The target was bL21, a protein of the large ribosomal subunit, from a bacterium of the Parcubacteria group. Its site combined an exposed strand edge with neighbouring loops and several hydrophobic side chains, and the binder was a nanobody. All structures and binding outcomes described here were computed rather than measured.

Target sequence: MFAIIETGGKQYKVTSGEKLKVEKLGLKAGESVMFENVLLTNDGKETMIGQPYLKGTAVKAKVLAEGKDKKKIVFRFHSKTRYRKLKGHRQQHTLIEIETVA

Starting nanobody: QVQLQESGGGLVQAGGSLRLSCAGSGRFFSEYDGAWFRQAPGKEREFVSSILSKARILVYRDSVKGRFTIARDNAANAVYLQMNSLKPEDTAVYYCAARESGSEDYYWGQGTQVTVSS

This is the structural model for those sequences.
Amino acid sequence: MFAIIETGGKQYKVTSGEKLKVEKLGLKAGESVMFENVLLTNDGKETMIGQPYLKGTAVKAKVLAEGKDKKKIVFRFHSKTRYRKLKGHRQQHTLIEIETVA
Amino acid sequence: QVQLQESGGGLVQAGGSLRLSCAGSGRFFSEYDGAWFRQAPGKEREFVSSILSKARILVYRDSVKGRFTIARDNAANAVYLQMNSLKPEDTAVYYCAARESGSEDYYWGQGTQVTVSS
């Protein structure tokens, strides 16, 4: 059984027990997360496809860690320090473990 | 300038329910993550729940998962926290908070007292 979720402008195929990195969400280890932007589920027999999202469906996960560069944007630094690491968002991620896909 | 106003706090017996509301200025919550924190006397302020702006992502402190539900109403520019099965250890001042997506810097409301008696 798997689902496809959308977060950070990206789509992820997820299954229960899977650990994956998603674009940074600003979360802490131990927090419980519910993704409600579910594009599709497949239970091995049927595929349910959202338009664009399945109603009443959520993927549950737990935050394991923050694998991210903490480049701070403070008001007086936003143009002088050039916050390039927002542009480098592929190095900023939240590691999660999928608990349930439906 | 970001202005947040909490309401809905009060005294309730253990096992009871309360619904907290947070009104924001402008189209605030459609553009920001909404969050609730709480602070008990003599303790540090702690995260309770948030609803992220960029996607329908709901986040809960593990100890409130299944008892508390966060929701957002963009038309009313408000965030809500439905608190069920309240316990004395939930007693605290509850703060509405908001942040730019992915930020750790929050704007804060004034707080509303929740007291759960045994």

Numbering ran sequentially along each chain, without an antibody scheme. In the starting model, CDR2 and the adjoining framework lay along the target strand: binder Arg56, Leu58 and Tyr60 made backbone hydrogen bonds with target Glu36, Met34 and Ser32, respectively. Binder Leu52, Ile57 and Val59 covered a patch including target Leu25, Leu27 and Phe35, while Arg99 of CDR3 hydrogen-bonded to the target backbone at Leu25 and Gly26. This design was the first baseline.

## Variant 1

Ile57Thr, in CDR2, ranked worse than the baseline. The isoleucine had rested against target Leu25 and Phe35, whereas the variant could not be placed with confidence. Threonine keeps a branched shape but brings a hydroxyl, which probably suited those nonpolar neighbours poorly.

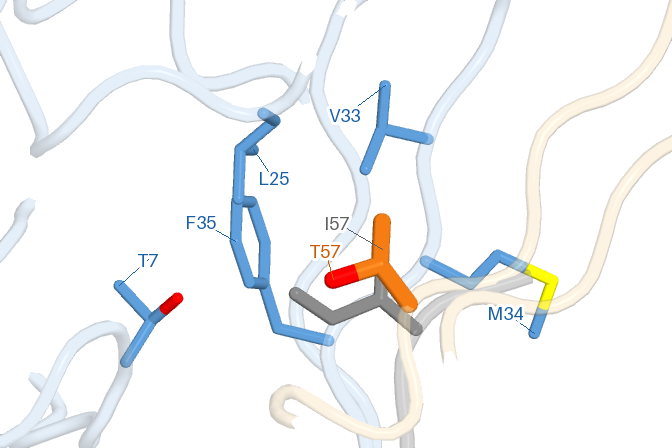
Ile57Thr is overlaid on the earlier pose near target Leu25 and Phe35, with the old side chain gray, the new one orange and target residues blue. In every panel, a dashed line is a polar contact in that particular model; some don't hold up in repeat predictions, and the text doesn't count them.

## Variant 2

Ala55Val/Ile57Asp/Asp105Gly was a far poorer predicted binder, with no reliable pose. Binder Ala55 had only grazed target Asn37, and Asp105 in CDR3 had no steady partner. Burying a charge at position 57, beside target Leu25 and Phe35, seemed the likeliest problem, although that substitution was not tested alone.

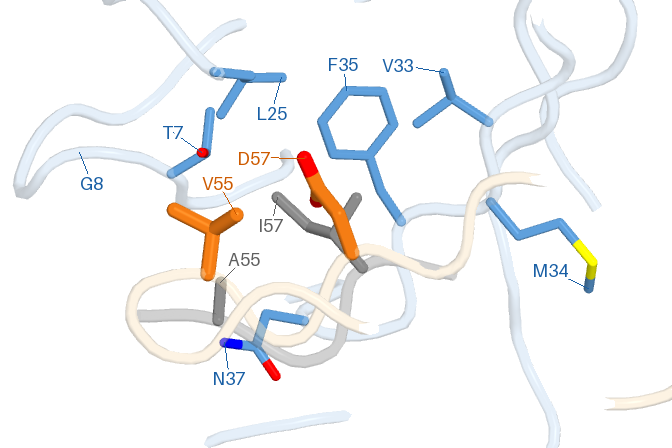
Ile57Asp and Ala55Val are overlaid on the earlier pose near target Leu25, Phe35 and Asn37.

## Variant 3

With Ala55Thr, predicted binding was reduced. This CDR2 alanine had just brushed target Asn37, and the variant had no dependable placement. A branched side chain may have fitted the loop badly, but so faint a contact did not explain the result.

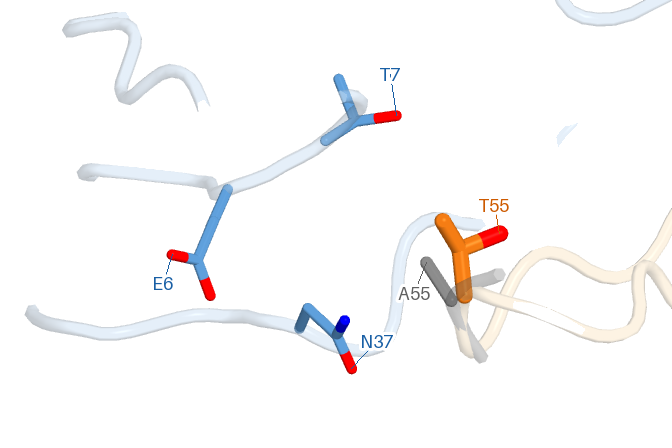
Ala55Thr is shown with target Glu6, Thr7 and Asn37.

## Variant 4

Ile57Ala ranked better and became the baseline. Alanine still touched target Phe35 but no longer reached Leu25. Nearby, the backbones of binder Lys54 and Ala55 gained hydrogen bonds to target Gly8 and Thr7. Binder Arg56 exchanged its packing and salt bridge with target Glu36 for contact with Asn37, and framework Phe47 left target Glu31.

The smaller side chain perhaps let CDR2 settle differently, without the polarity that threonine had introduced.

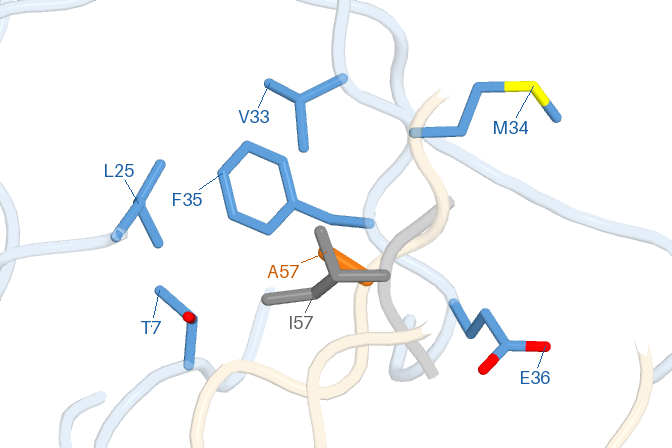
Ile57Ala appears among target Thr7, Leu25, Phe35 and Glu36.

## Variant 5

Leu52Phe/Ser53Ala/Ala55Glu, all in CDR2, was strongly disfavored by the calculation. In the baseline, Leu52 lay against target Leu25 and Leu27, Ala55 bonded through its backbone to target Thr7, and Ser53 had no lasting contact. No trustworthy pose emerged. The larger residues may have disturbed this arrangement of the loop, but none could be singled out.

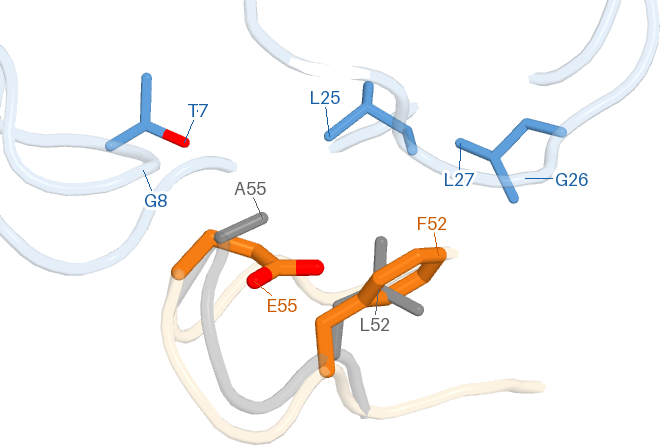
Ala55Glu and Leu52Phe are overlaid on the earlier pose near target Thr7, Gly8, Leu25 and Leu27.

## Variant 6

Leu52Phe/Ala55Glu/Gly102Tyr ranked far worse, and its position on the target was uncertain. Besides altering the same CDR2 contacts, it put a large ring in CDR3, where glycine had skimmed target Lys24, Leu25 and Gly26. Either loop could have been responsible.

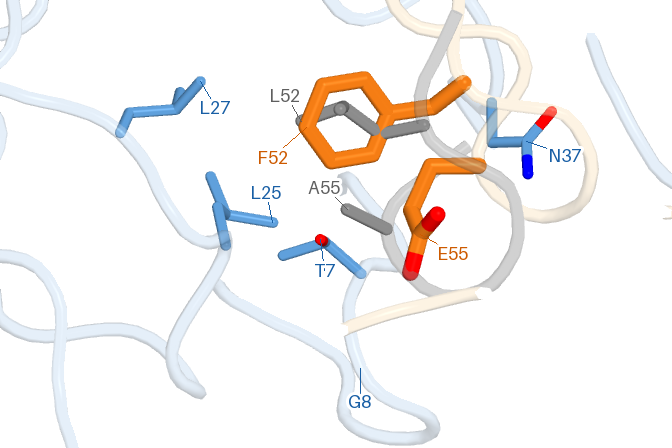
Ala55Glu and Leu52Phe are shown with target Thr7, Gly8, Leu25 and Leu27.

## Variant 7

Arg56His/Ala57Val/Val59Phe was predicted to bind much more weakly. Arg56 had paired with the backbone of target Glu36, Ala57 had met target Phe35, and Val59 had sat against target Leu27 and Val33. Enlarging the hydrophobic residues might have pushed the strands apart, though there was no reliable model to confirm it.

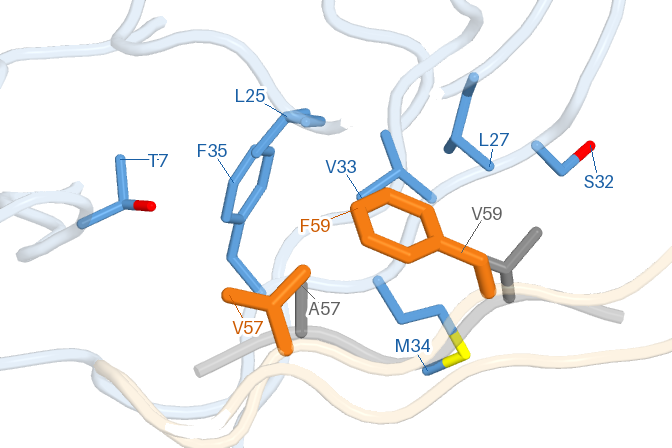
Val59Phe and Ala57Val appear beside target Leu27, Val33 and Phe35.

## Variant 8

Gly102Tyr alone greatly reduced predicted binding. The glycine had lain lightly against target Lys24, Leu25 and Gly26, and the variant found no convincing placement. In this background, CDR3 perhaps needed glycine's flexibility or could not orient a bulky ring.

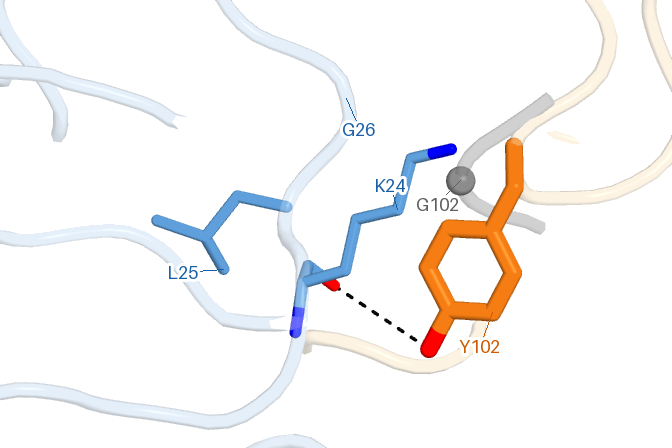
Gly102Tyr is shown with target Lys24, Leu25 and Gly26.

## Variant 9

The calculation strongly disfavored Lys54Ile/Leu58Ile/Arg99Leu and left its pose unresolved. Binder Lys54 and Leu58 had made backbone bonds to target Gly8 and Met34, which isoleucines could in principle retain. Leucine, however, cannot donate side-chain hydrogen bonds like those from binder Arg99 to target Leu25 and Gly26, so that loss was one possible cause.

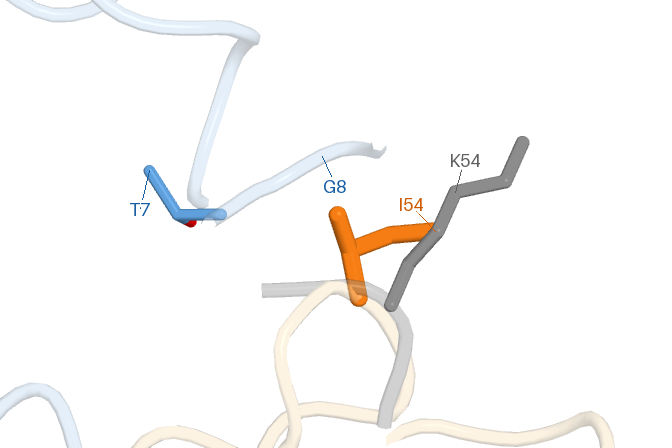
Lys54Ile is overlaid on the earlier pose near target Thr7 and Gly8.

## Variant 10

Leu52Phe/Ala55Glu/Ala57Ile was a better predicted binder, and all three substitutions were carried forward. Phe52 took over leucine's contacts with target Leu25 and Leu27, and the restored Ile57 met target Phe35. Glu55 nestled against target Thr7, hydrogen-bonding to it and to the backbone of Gly8. Binder Arg56 recovered its salt bridge with target Glu36, and framework Phe47 returned to target Glu31, while binder Lys54 and Arg99 lost their hydrogen bonds to the target.

Phe52 and Glu55 had fared badly in variants 5 and 6, alongside Ala57. They may have needed isoleucine's fuller packing, although each of those variants also carried another substitution.

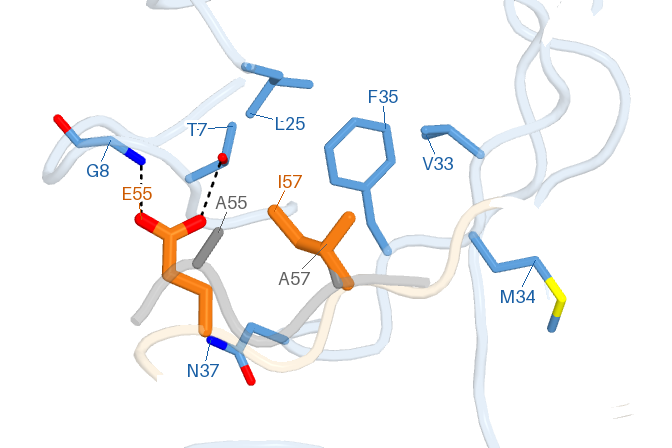
Ala55Glu and Ala57Ile appear in superimposed binders near target Thr7, Gly8 and Phe35.

## Variant 11

Val59Ala was predicted to bind more weakly than this baseline. The CDR2 valine had touched target Leu27, Glu31 and Val33, but alanine reached only Leu27, and binder Leu58 lost its packing against target Glu36. CDR3 gained a hydrogen bond from Arg99 to target Leu25 and a salt bridge from Glu104 to target Lys24. These apparently did not make up for the thinner packing.

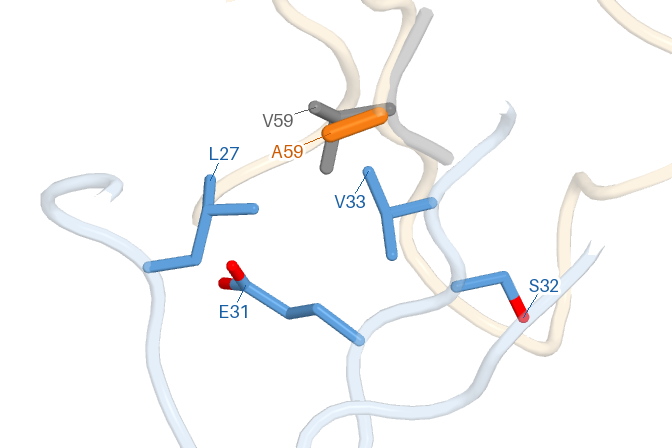
Val59Ala is shown with target Leu27, Glu31 and Val33.

## Variant 12

Phe28Pro left predicted binding essentially unchanged and was not kept. Neither residue at this CDR1 position made a steady contact with the target, which was probably why such a different side chain mattered so little.

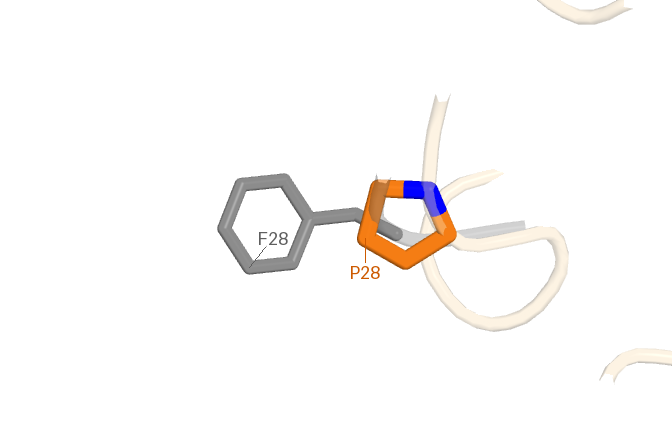
Phe28Pro is shown with no target residue near enough to draw.

## Variant 13

Arg56Met/Leu58Trp/Val59Ile ranked far worse and yielded no dependable complex. Methionine removed the charge that had paired with target Glu36. Tryptophan added bulk where Leu58 had leaned on that same glutamate, and isoleucine enlarged the residue facing target Leu27, Glu31 and Val33. Both lost attraction and crowding were plausible.

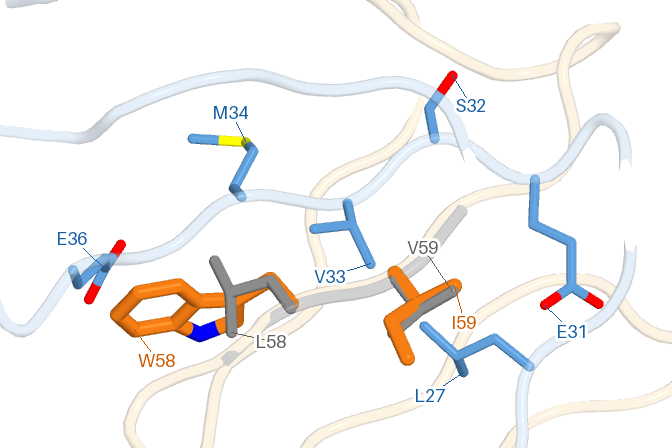
Val59Ile and Leu58Trp are overlaid on the earlier pose near target Leu27, Met34 and Glu36.

## Variant 14

With Ser53Ala/Gly102Tyr/Asp105Pro, predicted binding was greatly improved, and this became the baseline. Gly102 had by then no steady contact, whereas Tyr102 spread across target Lys24, Leu25 and Gly26. A flat ring suits such a surface of backbone and aliphatic carbons. Binder positions 53 and 105 did not engage the target before or after.

Yet Gly102Tyr alone had ranked far worse in variant 8. Pro105 may have shaped CDR3 to present the ring, or the altered CDR2 may have made room for it. The gain therefore belonged to the combination, in this background.

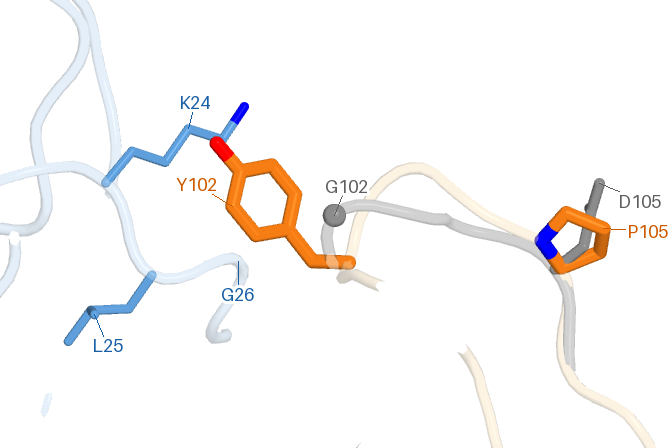
Gly102Tyr and Asp105Pro appear in superimposed binders with target Lys24, Leu25 and Gly26.

## Variant 15

Arg56Ile/Arg99Asp/Tyr102Lys was a much poorer predicted binder and could not be reliably positioned. It gave up the salt bridge from Arg56 to target Glu36, reversed a charge that had grazed target Gly26, and replaced the ring with a positive charge near target Lys24. Any of these could have contributed.

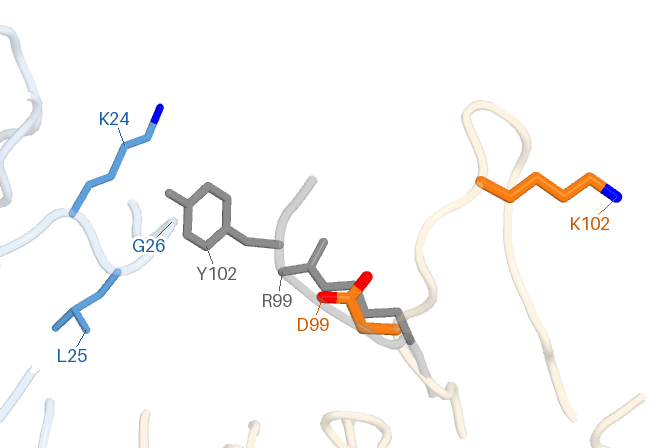
Tyr102Lys and Arg99Asp are overlaid on the earlier pose near target Lys24, Leu25 and Gly26.

## Variant 16

For Ile57Leu/Leu58Trp/Val59Ser, predicted binding was sharply reduced, and the pose was uncertain. These consecutive CDR2 residues had followed the target strand, touching its Phe35, Met34, Glu36 and Glu31 as well as Leu27. A small polar serine probably covered less than valine, echoing Val59Ala, but the changes of shape beside it may also have mattered.

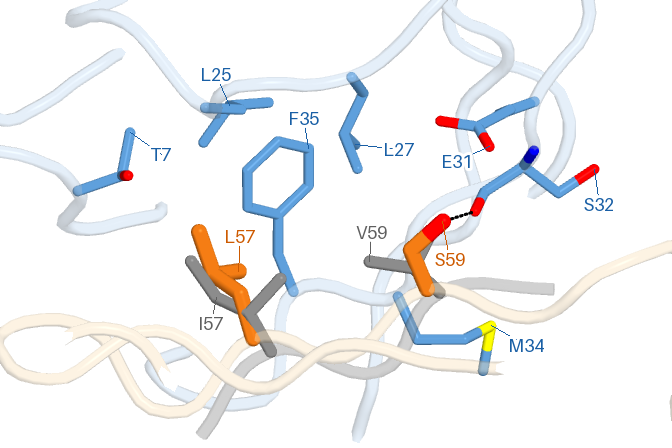
Val59Ser and Ile57Leu are shown with target Leu27, Glu31 and Phe35.

## Variant 17

Phe52Leu/Ile57Ser/Tyr102Ser was heavily disfavored, with no credible placement. The baseline residues had covered target Leu25 and Leu27, Phe35, and the loop from Lys24 to Gly26. Every replacement was smaller and the serines were polar, suggesting a broad loss of hydrophobic burial.

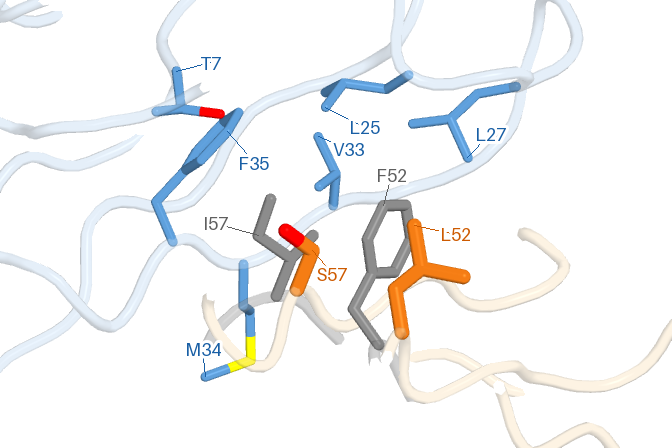
Ile57Ser and Phe52Leu are overlaid on the earlier pose near target Leu25, Leu27 and Phe35.

## Variant 18

Arg56Ile by itself ranked worse. Isoleucine preserved the backbone hydrogen bond and the packing with target Glu36, but lost the salt bridge and the contact with target Asn37. Because the strand pairing survived, the arginine's charge and reach seemed to have value of their own.

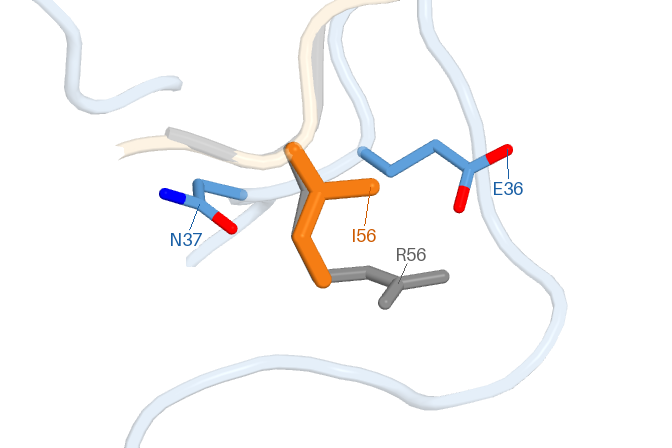
Arg56Ile appears beside target Glu36 and Asn37.

## Variant 19

Lys54Phe/Leu58Arg/Tyr102Gly was predicted to bind far more weakly. Position 54 had no steady contact either way. Arg58 kept the backbone bond to target Met34 and traded packing against target Glu36 for a salt bridge, while binder Val59 gained contact with target Val33. Gly102, however, left target Lys24, Leu25 and Gly26 without the ring's cover. That looked like the main cost, though it was not isolated.

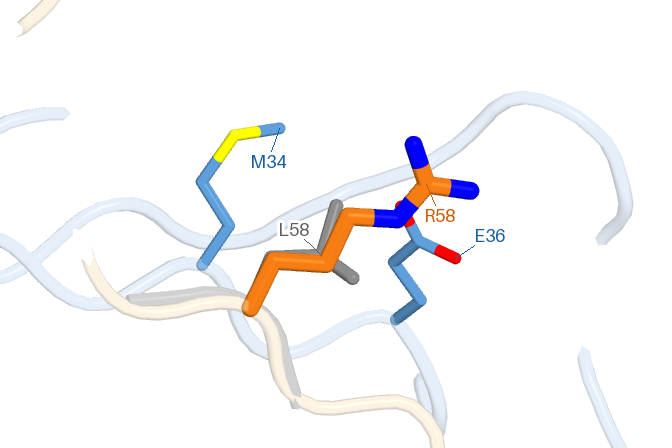
Leu58Arg is shown with target Met34 and Glu36.

## What this target wanted

The best design was variant 14, which ranked far better than the start and differed from it by Leu52Phe/Ser53Ala/Ala55Glu/Gly102Tyr/Asp105Pro. Its interface was predicted with confidence.

Final nanobody: QVQLQESGGGLVQAGGSLRLSCAGSGRFFSEYDGAWFRQAPGKEREFVSSIFAKERILVYRDSVKGRFTIARDNAANAVYLQMNSLKPEDTAVYYCAARESYSEPYYWGQGTQVTVSS

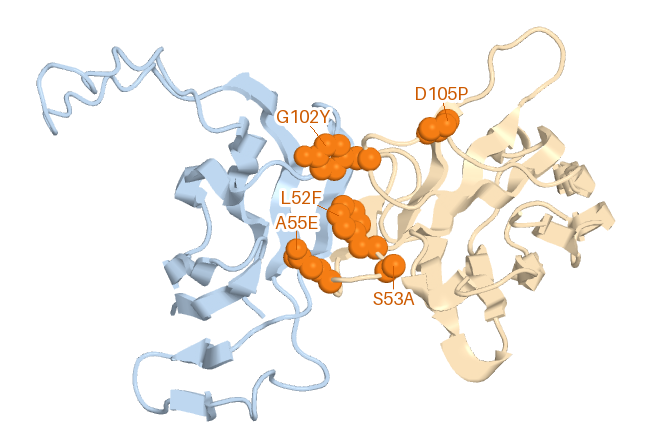
The whole final complex shows the target in pale blue, the binder in pale orange and the side chains that differ from the start as orange spheres.

The predictions favored a binder that paired with the target's strand edge through the backbones of positions 56, 58 and 60. The framework added support, with Phe47 on target Glu31, Asp62 bonded to target Ser32, and Lys65 paired with target Glu99.

In CDR2, they favored nonpolar side chains over target Leu25, Leu27 and Phe35: phenylalanine at 52, valine at 59, and isoleucine or alanine at 57, depending on the neighbours. Beside these sat polar residues, Glu55 for target Thr7 and Gly8 and Arg56 for target Glu36. In CDR3, tyrosine at 102 covered the target's Lys24 to Gly26 loop, but was favored only when it arrived with Ala53 and Pro105 on the revised CDR2.

The changes to avoid, by these predictions, were polarity at 57, a smaller residue at 59, loss of the positive charge at 56 and, less certainly, tryptophan at 58 or removal of the established ring at 102. The favored residues at 52, 55 and 102 also appeared in poorly ranked variants, so they were best kept together with their supporting residues.